Q: How does a nanobody grip a surface where aromatic and aliphatic side chains lie among acids and amides? It has to cover the greasy parts without leaving polar groups buried and unpaired. The target is a DUF6176 family protein from Lactobacillaceae.

Target sequence: MLELEGFPIFSNKIEKAKDWMAFLKTNQKAVNRTLINENMVSEQIFSLTINNTFYLCWYSQQTKPSQPVQQSTDPVDIKHVQFWNECVDNSKPTLKFKLENSFTPT

Starting nanobody: EVQLQASGGGLVQPGGSLRLSCAASGIDTDLFAMSWYRQAPGKQREVVATIIGRDLISYQDSVEGRFTISRDMAKNTVYLQMNSLKPEDTAVYFCNALDLSRYREQYWGQGTQVTVSS

Predicted structure:
Amino acid sequence: MLELEGFPIFSNKIEKAKDWMAFLKTNQKAVNRTLINENMVSEQIFSLTINNTFYLCWYSQQTKPSQPVQQSTDPVDIKHVQFWNECVDNSKPTLKFKLENSFTPT
Amino acid sequence: EVQLQASGGGLVQPGGSLRLSCAASGIDTDLFAMSWYRQAPGKQREVVATIIGRDLISYQDSVEGRFTISRDMAKNTVYLQMNSLKPEDTAVYFCNALDLSRYREQYWGQGTQVTVSS
């Protein structure tokens, strides 16, 4: 299953959002473990600005439908959630995408 | 349908205590990052405390040492114990659930008013 959604960032938190992306990159091994535990094949994060709103967009692929995951014990998850809670502007609509086609040559 | 029911707000004098409760239905809170947010008049909503699982806890600097987040998994309920309350803590408090498996899905409770005044 492929999913794409864009989340608006507070205008005064754009630098914090860049720190967030650097944190994830520095902690790639721990992030990858979390994705495996959640049945994720891959996750990519993109950014763009539309009408002066900065977005972070998650593009992800799952091998199976979401299942209850074990309770997280990884400290990377608390920091990731802290960044999310601080940066994401929940007062604005997200960018929602409908998957129209998916092609895989193999 | 997911519902988060926040309660326990009220009027209290400076230095007083309150305990907020967030009772959840339609989700299992141990599969979510559970947070308390607050919003004072004219301010952006801000995170106050977060709990993931049993032991992964974070606090906003201004409340650390005074507030304690906890959960009762049998009651599917998250608490915020607020001690040594200050006028600056006056706000509407909201509980929030963020899906750990896909950090993109969120649920919000209705707010509960906390007022700290002499």

A: Every structure and outcome here comes from a computed prediction of the interface, and none is confirmed by experiment. Numbering runs sequentially along each chain, with no antibody scheme.

At the start, the binder's CDR1, CDR2 and nearby framework meet a target helix bearing I78, V81, Q82 and N85. CDR3 reaches the target's aromatic F7, W58 and W84 and its acidic E3 and E38. Each round mutates the current lead, the best design so far.

Q: What happens with T50→I and R54→E in CDR2?

A: Predicted binding is essentially unchanged, so neither is kept. I50 trades threonine's hydrogen bond to target N85 for wider packing along the helix, while E54 has no steady partner. The pose shifts and binder S35 also loses its bond to N85, so gains and losses may cancel.

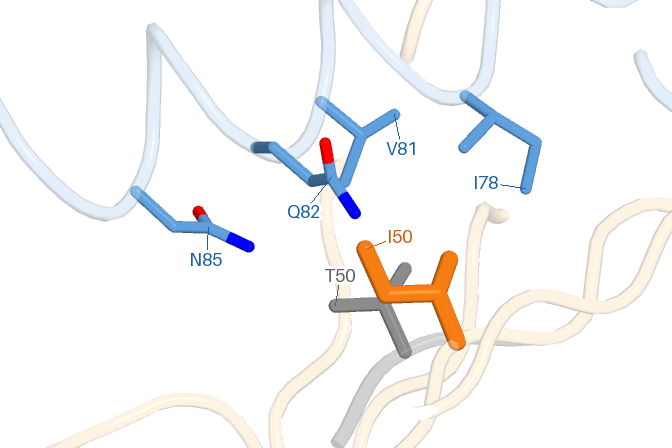
T50→I beside target I78, V81, Q82 and N85, with the old side chain gray, the new one orange and target residues blue. Only one of the repeated predictions is pictured each time, with dashes for its possible hydrogen bonds; the text goes by what most predictions agree on, which may be fewer bonds.

Q: And Y103→H in CDR3?

A: It ranks about the same and is not kept. Tyrosine hydrogen-bonds to target D77 and lies against H80, V81 and W84. Histidine bonds to target E3 instead, which may compensate.

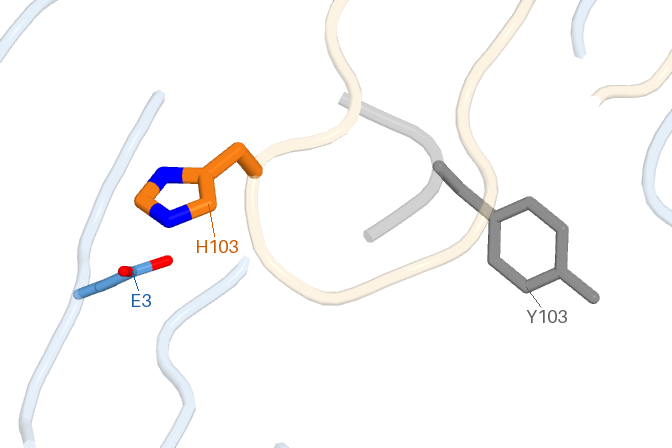
Y103→H near target E3, with the old binder laid onto the new pose.

Q: What about S58→H in CDR2 with Y103→T?

A: The pair comes out level, and the starting design remains the current lead. Binder H58 keeps serine's contacts with target I78 and Q82. T103 only grazes the target, suggesting that the tyrosine's helix contacts are dispensable at this stage.

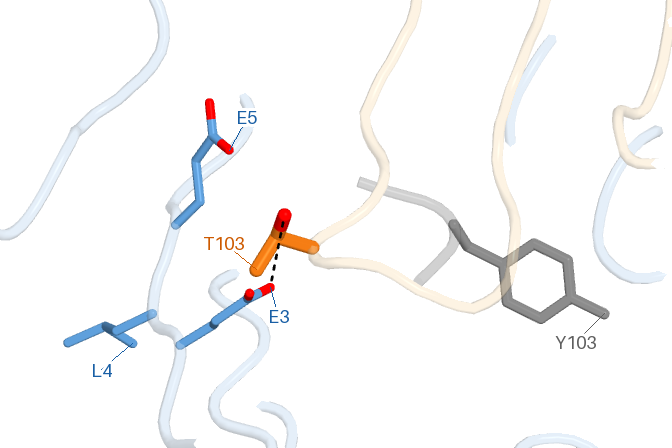
Y103→T near target E3, L4 and E5, with the old binder laid onto the new pose.

Q: How do L56→Y in CDR2 and R104→I in CDR3 fare?

A: This design ranks better and becomes the current lead. Y56 keeps leucine's contact with target I78, loses T73 and adds a hydrogen bond to Q82. I104 gives up a salt bridge to target E3 but stays against F7, W58 and W84, a natural setting for a hydrocarbon. Either mutation could be responsible.

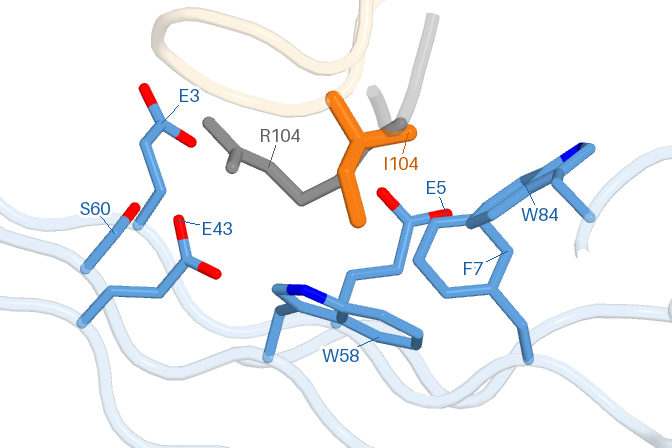
R104→I among target E3, F7, W58 and W84.

Q: What does Y56→M do?

A: It makes little difference to the prediction, so Y56 stays. Methionine rests on target T73, D74 and I78, while binder S58 takes over the hydrogen bond to target Q82, possibly covering the loss.

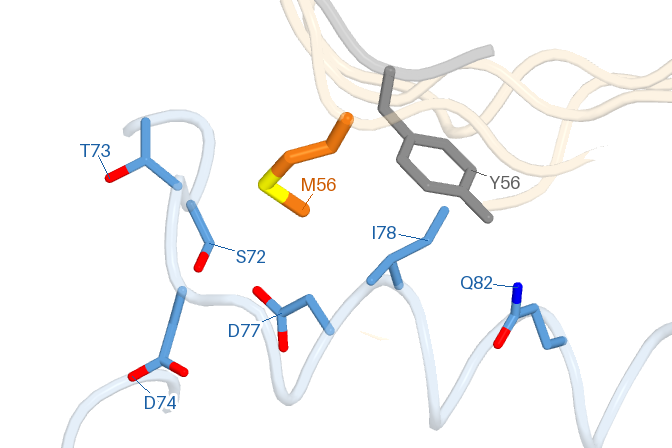
Y56→M with target T73, D74, I78 and Q82.

Q: And S101→R in CDR3?

A: It is expected to be a weaker binder, and serine stays. Both residues touch target E38, but arginine forms no salt bridge with it. The contacts do not explain the decline.

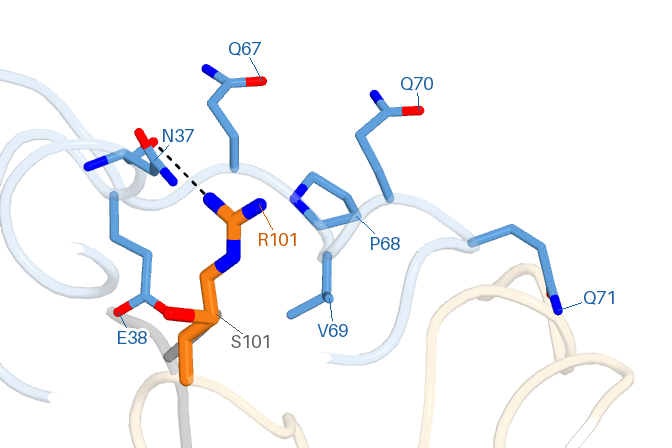
S101→R near target E38 and the loop from Q67 to Q71.

Q: What comes of I104→A?

A: The two designs rank about equally, and I104 is retained. Even alanine reaches target F7, W58 and W84, and binder L98, R102 and Y103 pick up contacts. A long side chain seems unnecessary here.

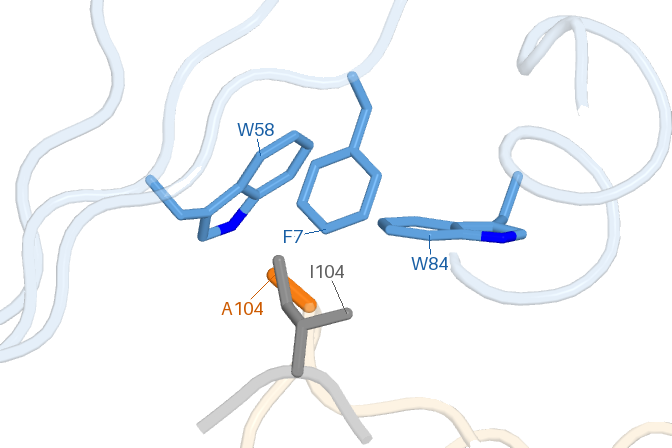
I104→A with target F7, W58 and W84.

Q: How about R102→I in CDR3?

A: It comes out behind in the prediction and is dropped. R102 bonds through its backbone to target Q62. Isoleucine instead settles among target L24, V31, L35, E43, I45 and W58, and the pose shifts. That rearrangement may cost more than the extra packing returns.

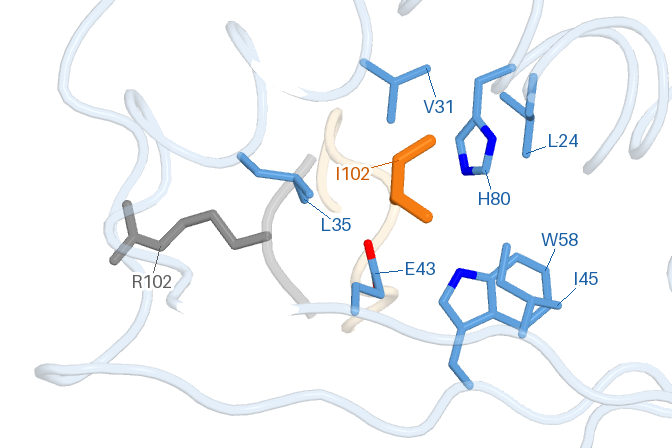
R102→I among target L24, V31, L35, I45 and W58, with the old binder laid onto the new pose.

Q: What follows from Q106→H in CDR3?

A: Predicted binding is reduced, so Q106 stays. Glutamine hydrogen-bonds to target W84 and N90, whereas histidine just leans on F7. Binder I104 also loses contact with target W84. The flexible amide probably meets a geometry that the ring cannot.

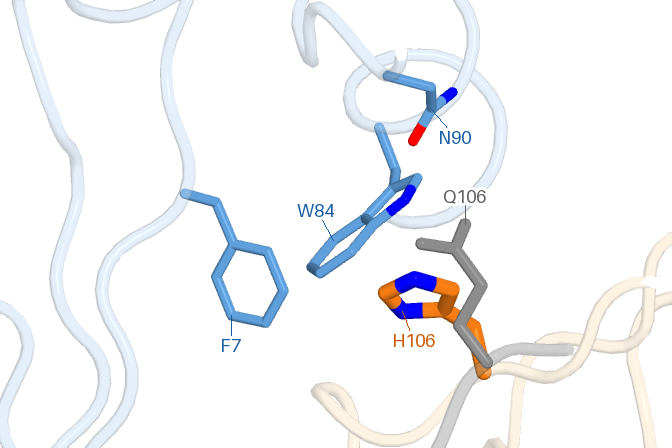
Q106→H with target F7, W84 and N90.

Q: And S35→Y in CDR1 with L100→Q in CDR3?

A: The pair ranks far worse and is discarded. In the current lead, S35 bonds to target N85, and L100 covers target H80, V81 and W84. The mutant cannot be placed reliably, so crowding by tyrosine and loss of hydrophobic cover are only possible explanations.

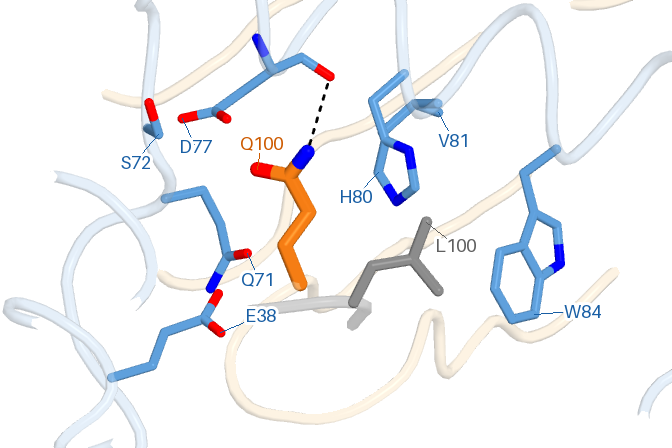
L100→Q with target H80, V81 and W84.

Q: What does L31→R in CDR1 give?

A: It is superior by the score and is carried forward. Arginine lies against target P68 just as leucine does, but neighbouring binder D30 gains a backbone-to-backbone hydrogen bond with target Q71. The benefit may come from how the loop sits.

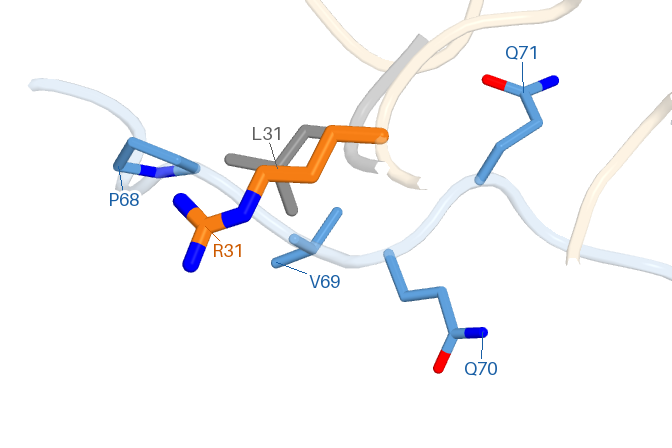
L31→R beside target P68, V69, Q70 and Q71.

Q: What about D99→R in CDR3?

A: This round ranks worse, leaving the current lead in place. Aspartate only brushes target Q71, while arginine forms a salt bridge with E38. However, the pose shifts, binder L100 loses target H80 and W84, and binder Y37 no longer packs against target N85. Those losses plausibly outweigh the charge pairing.

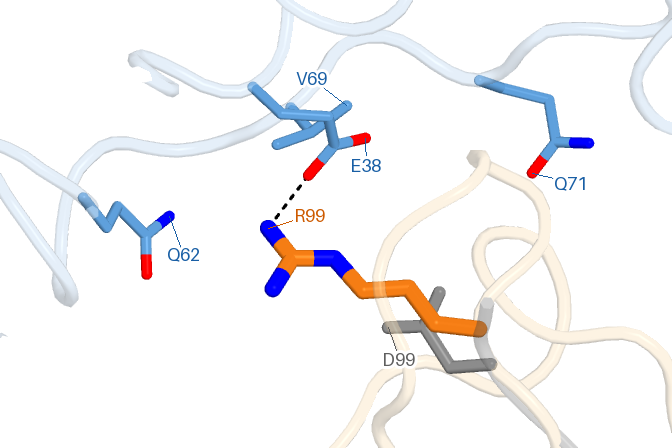
D99→R with target E38, Q62, V69 and Q71.

Q: And R102→G?

A: Predicted binding is improved, and G102 joins the current lead. Arginine's contacts, now with target S66, disappear, and glycine itself hardly meets the target. Binder Y103, though, gains a hydrogen bond to the backbone of target M1 and packing against M40 and S60. A small, flexible residue may let its neighbour settle.

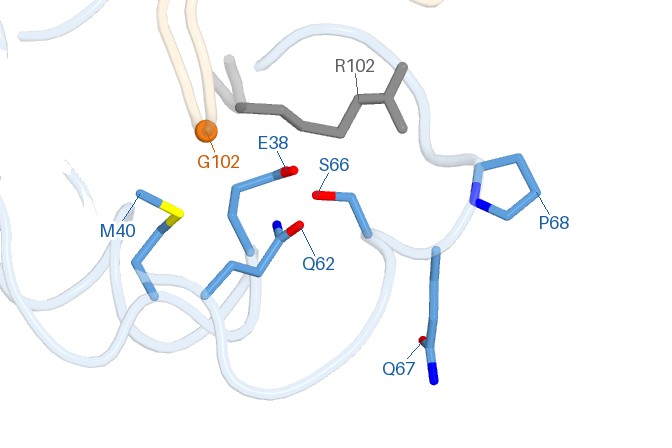
R102→G near target E38, M40, Q62 and S66.

Q: How does L100→Q fare with I104→M?

A: The result is expected to be a much weaker binder, and neither is kept. Q100 merely skims the target helix that leucine packs against, while M104 keeps the target's aromatic trio and adds H80. Binder D30 and Y103 lose their bonds to the target backbone. Losing leucine's cover is a likely cause, though it is not isolated.

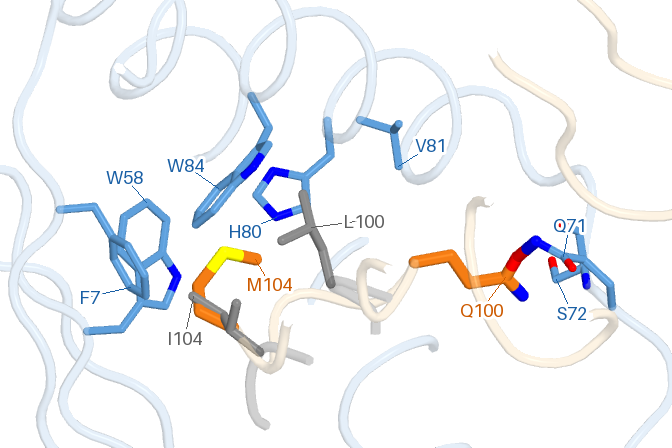
L100→Q and I104→M among target F7, W58, H80, V81 and W84.

Q: What of S58→L with I104→L?

A: They fall far behind in the prediction and are dropped. Binder L58 packs against target Q82, which serine now scarcely reaches, and L104 adds target H80. Meanwhile, hydrogen bonds to target Q71, Q82 and N85 vanish, and binder E105 approaches the like-charged target E3. New bonds to target N90 and S91 apparently do not make up for this.

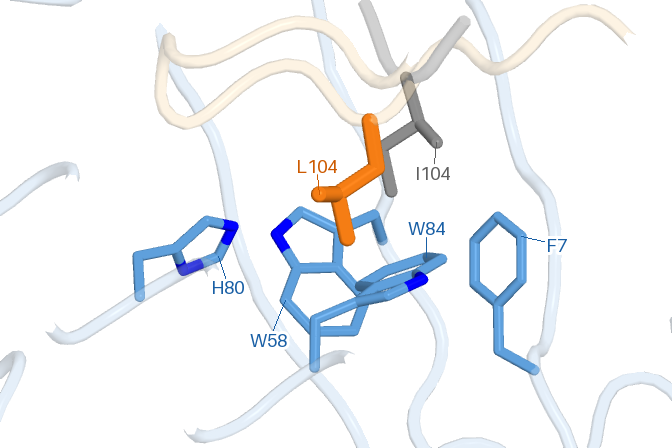
I104→L with target F7, W58, H80 and W84.

Q: And D30→Q in CDR1 with L100→W?

A: This design is far inferior by the score, so the current lead stands. Q30 preserves the contacts with target Q70 and Q71. W100 keeps target H80 and W84 but exchanges V81 for W58, and binder R31 leaves target P68. The bulky ring may fit poorly, although the pairing leaves the cause open.

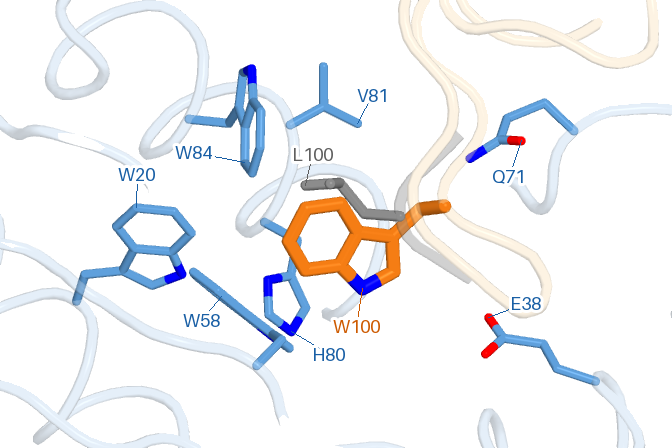
L100→W among target W58, H80, V81 and W84.

Q: What happens with R54→D and D99→R?

A: The pair comes out ahead in the prediction, and both are kept. Position 54 goes from no steady contact to a glancing one with target Q70. R99 again pairs with target E38 and now also bonds to the backbone of V69. Binder L100 keeps its packing and, with S101, adds hydrogen bonds to target Q71 and S72.

Since D99→R alone ranks worse earlier, context seems to matter. The difference could lie in D54, G102 or both.

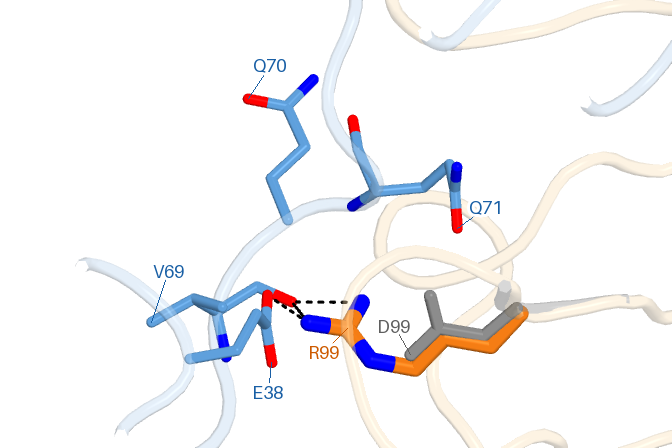
D99→R with target E38, V69, Q70 and Q71.

Q: Which design is best overall?

A: The one carrying L31→R, R54→D, L56→Y, D99→R, R102→G and R104→I. It ranks far better than the start, and its interface is predicted with confidence.

Final nanobody: EVQLQASGGGLVQPGGSLRLSCAASGIDTDRFAMSWYRQAPGKQREVVATIIGDDYISYQDSVEGRFTISRDMAKNTVYLQMNSLKPEDTAVYFCNALRLSGYIEQYWGQGTQVTVSS

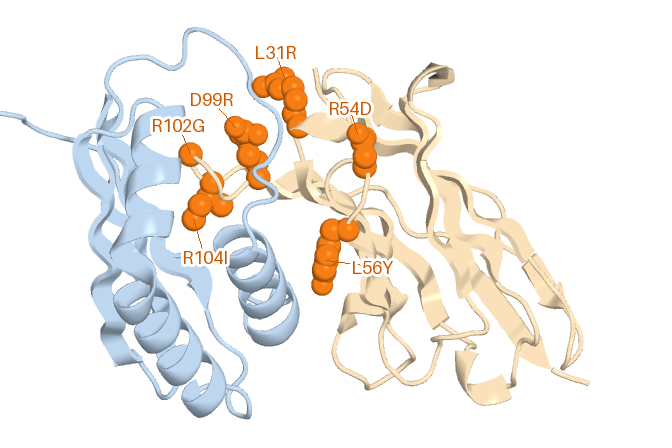
The whole final complex, with the target pale blue, the binder pale orange and side chains that differ from the start as orange spheres.

Q: So what does this target want from a binder?

A: The predictions favor a hydrophobic centre of moderate bulk. Binder L100 covers target H80, V81 and W84, and every design replacing it ranks far worse, though always with a second mutation. At binder position 104, isoleucine or alanine suits target F7, W58 and W84. Leucine and methionine there appear only in pairs that fall far behind.

Around that centre, they favor hydrogen bonds: binder Q106 to target W84 and N90, binder Y37 and T50 to target N85, and binder Y56 or S58 to target Q82. Along the target loop from P68 to S72, the preferred arrangement has binder R31, the D30 backbone, serine at 101, and R99, which also pairs with target E38. Glycine is favored at binder position 102, apparently helping Y103 reach the target's strands.

They disfavor arginine at binder position 101, isoleucine at 102 and histidine at 106. More broadly, they argue against adding a salt bridge or extra packing at the cost of the central contacts or the surrounding hydrogen bonds.